# Substitutions in a minibinder against a Knr4/Smi1-like domain

The starting design is a helical minibinder of 91 residues that rests its first two helices against a Knr4/Smi1-like domain-containing protein from Rhodobacterales. All structures are computer models, and every effect on binding is predicted from them rather than measured.

Target sequence: MFKDKDWHVQIGAAPTELDDLMAASGNSLPDDYLSFLSMSNGGEGPLSIDPLNLVLDDAAFVAETMRAGTFATFFPGLIVIGSNGAGEAIAFDFRRGEANGIVYFDVTNSDLSESIQPLAASFTELMSLVNPREA

Starting design: SKMEEELKLLGEFLMIIRENKDKIDLEEMKDVVTMLQDLIRQYPDPKKKEEILKDLEEIKEIIRKHVKDEEVREKFINVIDKIIEIVKKRN

Backbone model:
Amino acid sequence: MFKDKDWHVQIGAAPTELDDLMAASGNSLPDDYLSFLSMSNGGEGPLSIDPLNLVLDDAAFVAETMRAGTFATFFPGLIVIGSNGAGEAIAFDFRRGEANGIVYFDVTNSDLSESIQPLAASFTELMSLVNPREA
Amino acid sequence: SKMEEELKLLGEFLMIIRENKDKIDLEEMKDVVTMLQDLIRQYPDPKKKEEILKDLEEIKEIIRKHVKDEEVREKFINVIDKIIEIVKKRN
């Protein structure tokens, strides 16, 4: 629920945008993430832990970075879905072949195995880390 | 694809950083990458064309000021110039 979170919501993704993302990712992306994009196609909110902010990319942007290979060469096995707005990427960790939580890392770092930090076990957990809205 | 060519160029920019990390200030280039990502996200909005071009020129000035190695500086500038050409062709 967005109403209890400090989340700048976006209009939800169209089914065609989600289909395109699923095609670009080989249908590997978790259902809780795809369901969230159907309700808020990207967005932004502060996190209670490092990296302290989540700028979530919309479905089309993620699909296009995957097709372009923007991150794949440096960060094999990571699907970048956002950033902290200050040079740290936030990604699903597929380094073991299937989704294994969400990590963050410095986009300029070439030493992948030592620089990747765990962030959340799932997208649902990631969203639980967004700060509460002051009612 | 609406922004695939720009995203390939962002990938090339990141490759230059990786290949030359001993010749650049990584914190400064991290800021530049953040600026580039933000500009590419705005690319589809034709109302922002002039602002995007101004910011891309500013990125080139940051690169000229902080990247001392001429060969590495030229590589970065060439990537930014390609992005500028793509943005200009929208009109």

Target residues are labelled as such, and all others belong to the binder. At the N-terminus, Met3 lies against target Phe61 and Glu64. Along helix 1, Leu7 contacts target Phe61, Glu64 and Thr65, while Leu10, Leu14 and Met15 meet target Thr70, Phe71 and Phe74, respectively. Arg18 and Lys21 reach target Ser110. From helix 2, Lys30 and Arg41 form salt bridges with target Asp106 and Asp57, respectively. Each step alters the best design so far, called the parent.

Step 1. Met3Arg/Met15Ile is predicted to boost binding greatly. Arg3 keeps the methionine's contacts with target Phe61 and Glu64 and adds salt bridges to target Asp58 and Glu64. Ile15 takes over the contact with target Phe74, and Glu4 moves from target Ala68 to target Glu64 and Arg67, pairing with the arginine. Polar bonds to this acidic patch plausibly help, although neither substitution is tested alone. This design becomes the parent.

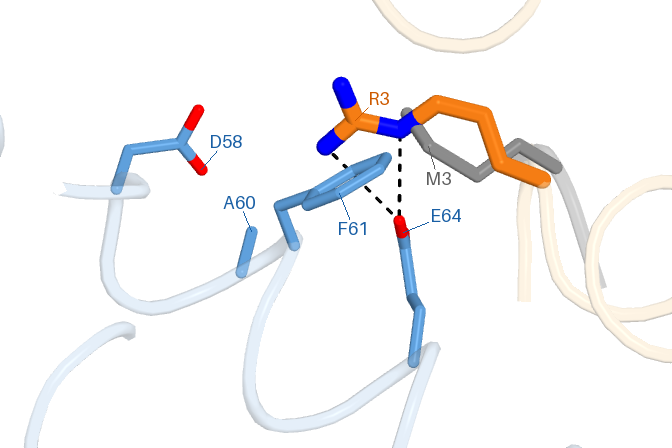
Met3Arg near target Asp58, Ala60, Phe61 and Glu64, with the old side chain in gray, the new one in orange and target residues in blue. Throughout, dashed lines are the polar contacts of just the one model drawn; the text counts only contacts that most of the models share.

Step 2. Arg3Leu/Leu7Ser gives a large predicted loss. The binder can no longer be placed reliably, so its new contacts are unknown. Leucine cannot form the salt bridges of Arg3, and serine offers little of the nonpolar surface that Leu7 lays against target Phe61, Glu64 and Thr65. Either change could be responsible.

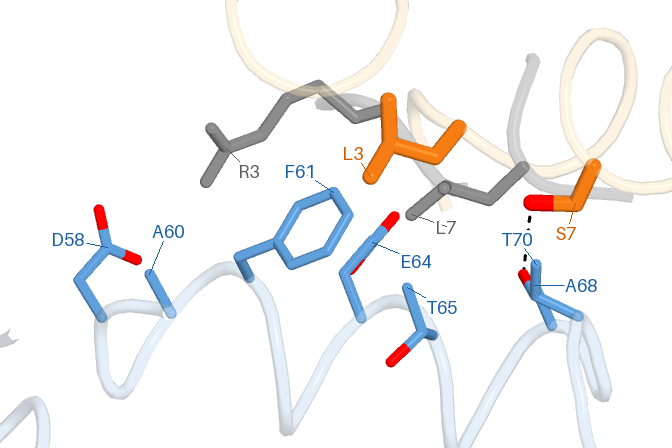
Arg3Leu and Leu7Ser with target Asp58, Ala60, Phe61, Glu64, Thr65, Ala68 and Thr70.

Step 3. With Glu4His/Leu7Met, predicted affinity is much lower. His4 rests on target Ala68, giving up the contact with target Glu64 and the salt bridge to target Arg67. Met7 reaches the same residues as leucine. The lost charge pair is the visible difference, but a more flexible side chain at position 7 may also fit less well.

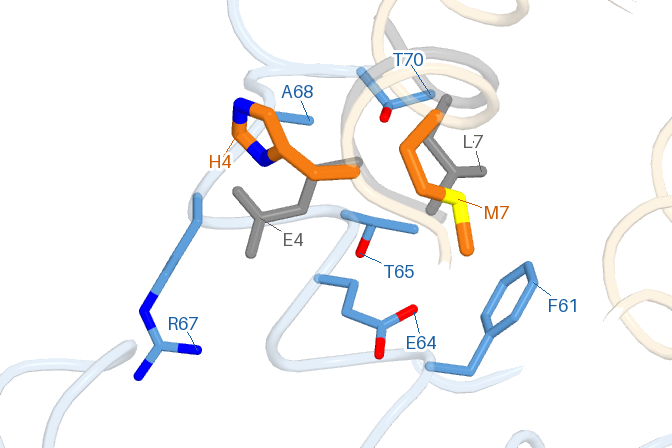
Glu4His and Leu7Met with target Phe61, Glu64, Thr65, Arg67, Ala68 and Thr70.

Step 4. Arg3Lys/Arg41Lys underperforms badly in silico. No dependable binding geometry emerges, even though both positive charges remain. In the parent, both arginines pair with target carboxylates and lie against target Phe61. Lysine is shorter and lacks the flat guanidinium group, which suggests that charge alone is insufficient at one or both positions.

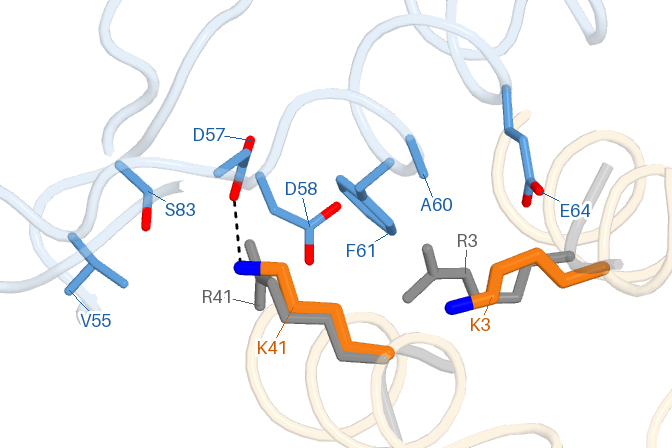
Arg3Lys and Arg41Lys with target Val55, Asp57, Asp58, Ala60, Phe61, Glu64 and Ser83.

Step 5. Glu4Asp/Ile15Gln is predicted to diminish binding sharply. Asp4 only grazes target Glu64 and Ala68 and, one methylene shorter than glutamate, no longer pairs with target Arg67. Gln15 still meets target Phe74 but brings a polar amide to the aromatic ring. The salt bridge from Arg3 to target Asp58 also disappears.

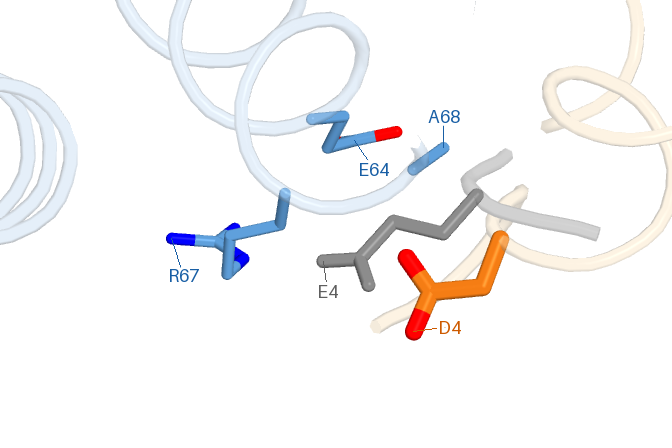
Glu4Asp with target Glu64, Arg67 and Ala68.

Step 6. A large predicted loss follows Arg3Lys/Arg41His. As in step 4, the model cannot settle on a placement. Histidine is short and mostly neutral, so it is probably a poor stand-in for Arg41 beside target Asp57. Both steps also contain Lys3, however, so the cost cannot be assigned to position 41.

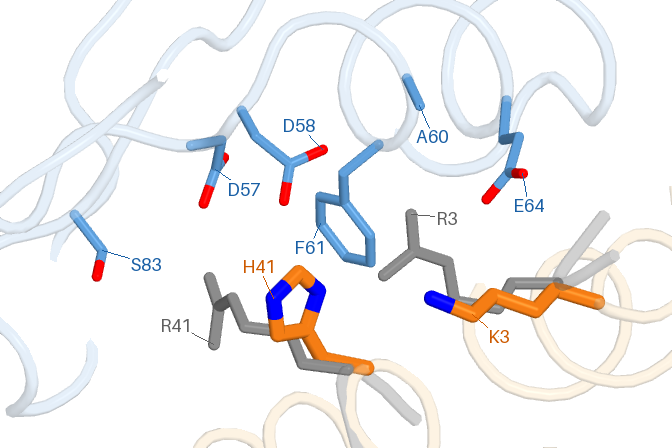
Arg3Lys and Arg41His with target Asp57, Asp58, Ala60, Phe61, Glu64 and Ser83.

Step 7. Leu10Tyr/Lys30Trp falls far below the parent in predicted affinity. Tyr10 extends from target Thr70 to target Phe71, and Gln37 gains a hydrogen bond to the backbone of target Ala86. Trp30 keeps the lysine's neighbors but cannot form its salt bridge to target Asp106. Arg3 also loses target Asp58, Glu4 loses target Glu64, and Ile15 leaves target Phe74, suggesting that the added bulk disturbs the seating of helix 1.

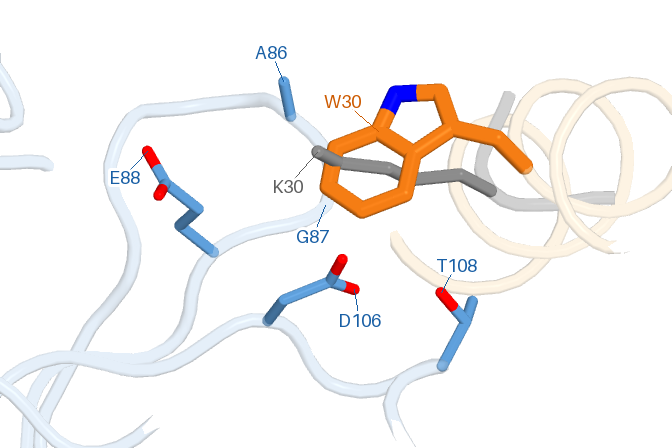
Lys30Trp with target Ala86, Gly87, Glu88, Asp106 and Thr108.

Step 8. Ser1Glu/Leu10Ile leaves predicted binding essentially unchanged. Residue 1 only skims the target near Glu64 in either form, and Ile10 meets target Thr70 as leucine does. The salt bridge from Arg3 to target Asp58 is lost without evident cost, so that bond alone is unlikely to explain the losses in steps 5 and 7. The parent is retained.

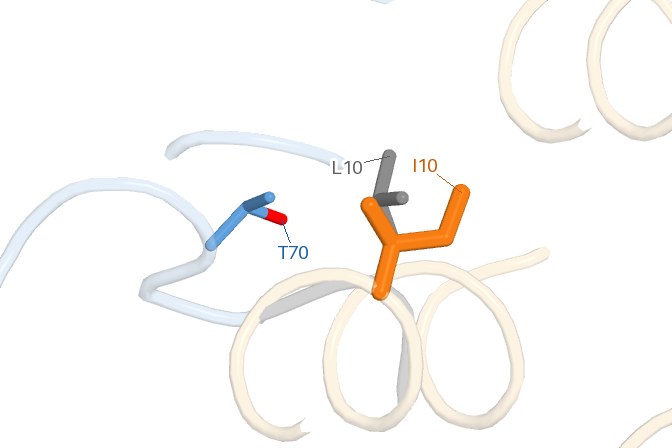
Leu10Ile with target Thr70.

Step 9. Arg18His/Thr34Gly outperforms the parent in silico. His18 keeps the arginine's contacts with target Phe74, Asn109 and Ser110 and adds target Phe75 and Thr108. A hydrogen bond to the backbone of target Asn109 gives way to bonds with target Ser110 and the backbone of target Val107. Gly34 gives up the threonine's bond to the backbone of target Gly87, while Lys30 gains a salt bridge to target Glu88 and Glu4 regains target Ala68. The compact imidazole appears to suit this partly aromatic, partly polar site, though the glycine may also contribute by making room. Both substitutions are carried forward.

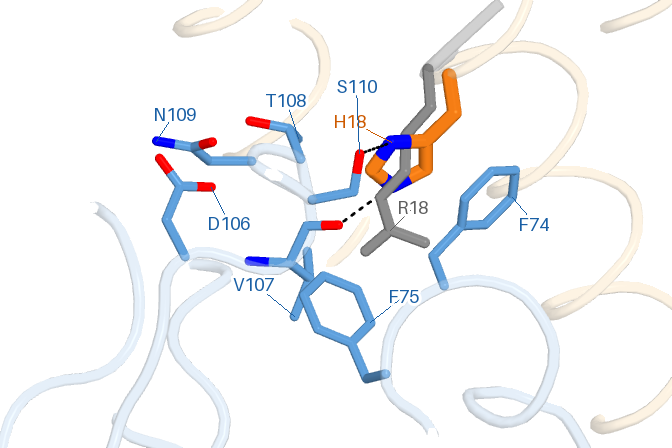
Arg18His with target Phe74, Phe75 and the segment from Asp106 to Ser110.

Step 10. Predicted affinity is lower for Glu4Leu/Val33Thr. Leu4 lies against target Arg67 and Ala68 but loses the salt bridge and the contact with target Glu64. Thr33 still meets target Val107, now with a hydroxyl in place of a methyl. Each substitution plausibly weakens the chemical match with its partner.

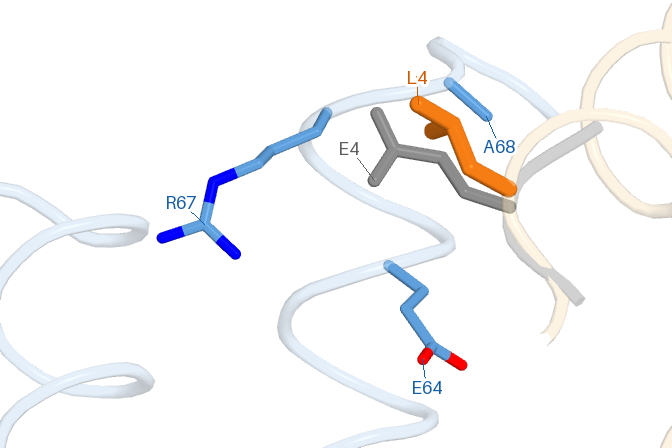
Glu4Leu with target Glu64, Arg67 and Ala68.

Step 11. Glu4Pro/Val33Gln produces a steep predicted loss. The binder shifts on the target, and neither new residue holds a consistent contact. Arg3 loses its salt bridge to target Asp58, and His18 loses target Phe75 and its hydrogen bond to target Ser110. Proline may constrain the start of helix 1, while glutamine is long and polar for the site beside target Val107.

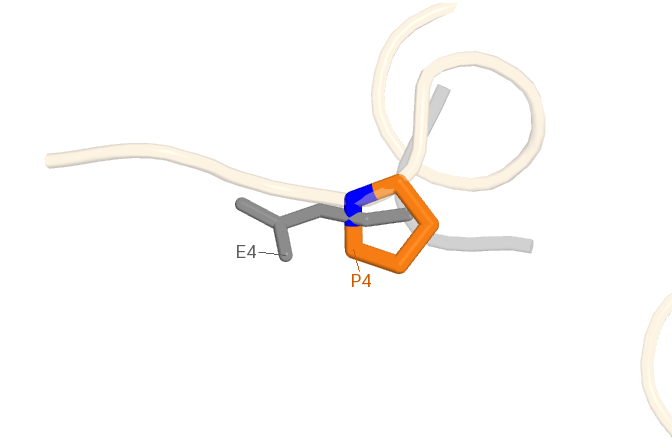
Glu4Pro, with the old binder laid onto the new pose and no target residue near enough to be drawn.

Step 12. Arg3Leu/Met29Glu is predicted to diminish binding severely. The position of the binder becomes uncertain, as it does with Leu3 in step 2. Met29 only brushes target Thr108 in the parent, so suspicion falls on the removal of Arg3 from target Asp58 and Glu64. An effect of Glu29 on the binder's own fold is not excluded.

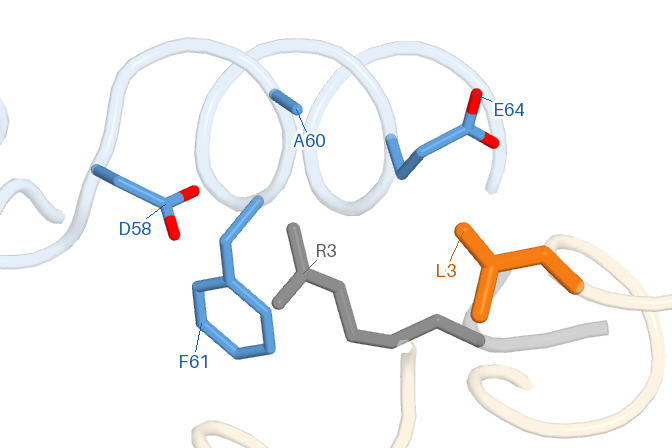
Arg3Leu with target Asp58, Ala60, Phe61 and Glu64.

Step 13. In silico, Lys21Thr/Arg41Glu underperforms by a wide margin. Glu41 still contacts target Phe61 but places a negative charge beside target Asp57, presumably turning attraction into repulsion. Thr21 loses the lysine's hydrogen bond to target Ser110, and His18 also loses its hold on target Ser110 and Phe75.

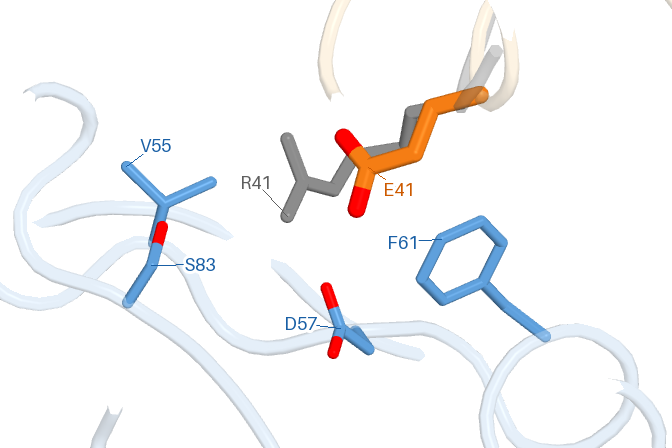
Arg41Glu with target Val55, Asp57, Phe61 and Ser83.

Step 14. For Glu4Tyr/Leu7His, the predicted loss is large. Tyr4 covers target Arg67 and Ala68 without a salt bridge, and Arg3 no longer lies against target Glu64. His7 keeps the leucine's contacts and adds a hydrogen bond to the backbone of target Phe61. That bond may not repay the cost of enclosing a polar ring between the chains.

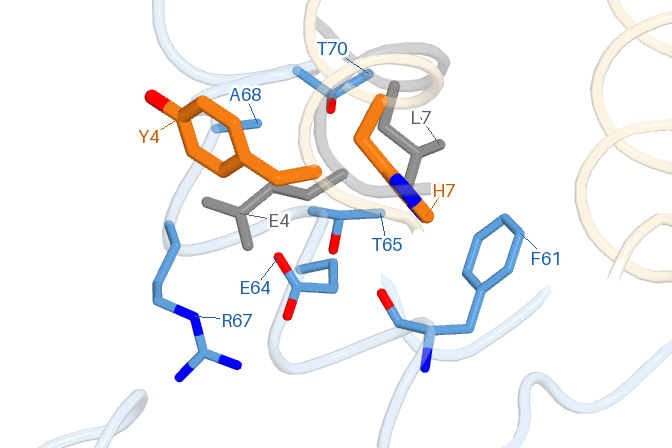
Glu4Tyr and Leu7His with target Phe61, Glu64, Thr65, Arg67, Ala68 and Thr70.

Step 15. Ile15Trp/Lys21Ile lowers predicted affinity. Despite its size, Trp15 finds no partner beyond target Phe74. Ile21 cannot hydrogen-bond to target Ser110 and only skirts it and target Thr108. Glu27 is no longer close to the like charge of target Asp106, but any benefit is evidently outweighed.

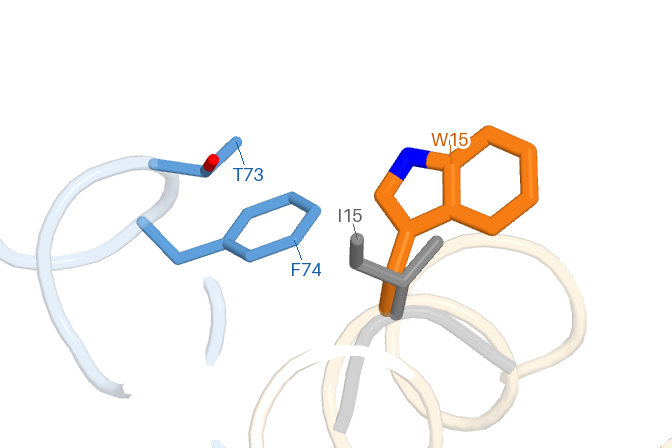
Ile15Trp with target Thr73 and Phe74.

Step 16. Lys8Glu/Lys30Met underperforms the parent in silico. Glu8 keeps the contact with target Ala68, while Glu4 loses it. Met30 stays against target Gly87, Asp106 and Thr108 but loses target Glu88 and the salt bridge to it. Lys21 gains a hydrogen bond to the backbone of target Thr108, and Glu27 again clears target Asp106. Together with step 7, this suggests that position 30 benefits from a positive charge.

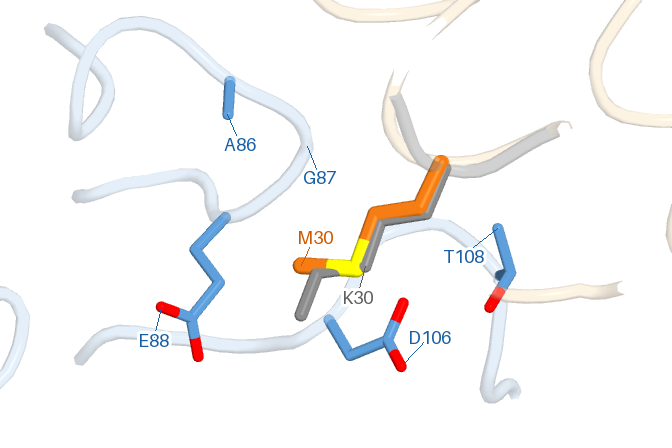
Lys30Met with target Ala86, Gly87, Glu88, Asp106 and Thr108.

Step 17. Glu4Ala/Leu7Glu is predicted to diminish binding greatly. Ala4 loses target Glu64 and Arg67 and scarcely reaches target Ala68, while Lys30 leaves target Thr108. Glu7 adds side-chain hydrogen bonds to target Thr65 and Thr70, but puts a carboxylate against target Phe61 and Glu64. As in step 14, extra polar bonds at position 7 do not rescue the design.

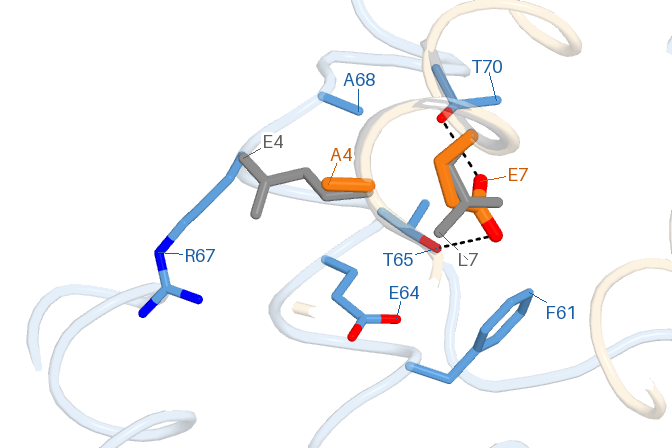
Glu4Ala and Leu7Glu with target Phe61, Glu64, Thr65, Arg67, Ala68 and Thr70.

Step 18. Arg3Tyr/Lys89Ala yields a predicted gain. Tyr3 gives up the arginine's salt bridges, but hydrogen-bonds to target Asp58 and spreads across target Asp58, Ala60, Phe61 and Glu64. The backbones of Tyr3 and Glu4 now bond to target Glu64, Lys2 pairs with target Glu17, and Arg41 bonds to target Ser83, although Glu4 draws away from target Arg67. Residue 89, in helix 4, has no lasting target contact in either form, so tyrosine is the likelier cause. Like arginine, it combines a flat surface with a hydrogen-bond donor. Both substitutions are kept.

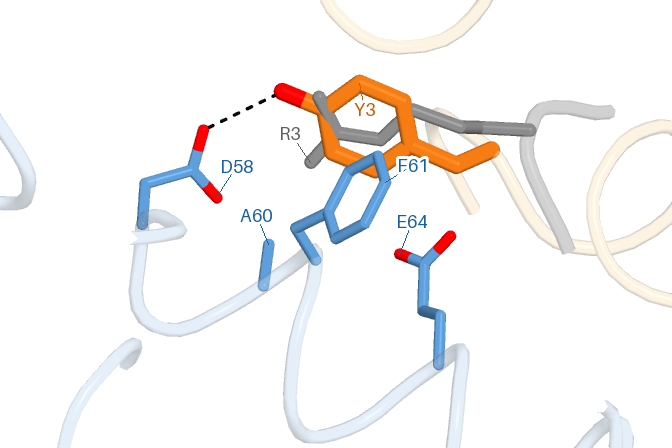
Arg3Tyr with target Asp58, Ala60, Phe61 and Glu64.

The design from step 18 is the best overall. It differs from the start by Met3Tyr/Met15Ile/Arg18His/Thr34Gly/Lys89Ala, its interface is modelled with confidence, and its predicted affinity is far higher.

Final design: SKYEEELKLLGEFLIIIHENKDKIDLEEMKDVVGMLQDLIRQYPDPKKKEEILKDLEEIKEIIRKHVKDEEVREKFINVIDKIIEIVKARN

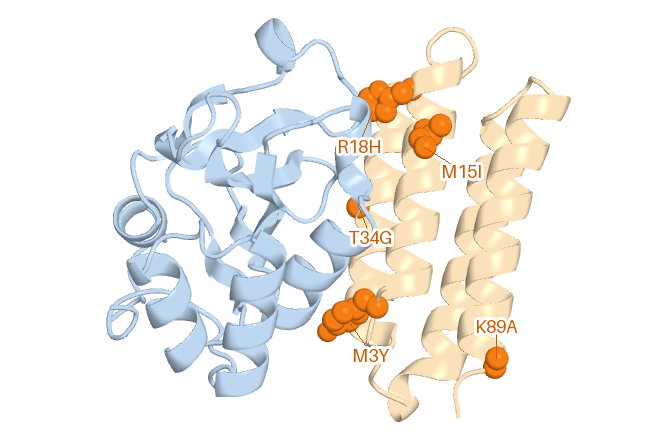
The final complex, with the target in pale blue, the binder in pale orange and the side chains that differ from the start as orange spheres.

The predictions favor an aliphatic face on helix 1 flanked by well-placed polar groups, although paired substitutions leave each individual preference an inference. The center is formed by Leu7 against target Phe61 and Thr65, leucine or isoleucine at position 10 against target Thr70, Leu14 against target Phe71 and Ile15 against target Phe74. Val33 adds a nonpolar contact with target Val107.

At one end, position 3 favors a flat side chain that can cover target Phe61 and donate a hydrogen bond to target Asp58, with tyrosine in the best design and arginine next. At the other, histidine at position 18 suits the site between target Phe74, Phe75 and the Val107 to Ser110 loop, with Lys21 bonding to target Ser110. Helix 2 needs positive charges, Lys30 for target Glu88 and Asp106 and Arg41 for target Asp57, and it accommodates glycine at position 34. Glutamate is favored at position 4, although its pairing with target Arg67 does not persist in the final model.

The predictions argue against leucine or lysine at position 3, polar residues at positions 7 and 33, bulky aromatics at positions 10, 15 and 30, and a negative charge facing target Asp57.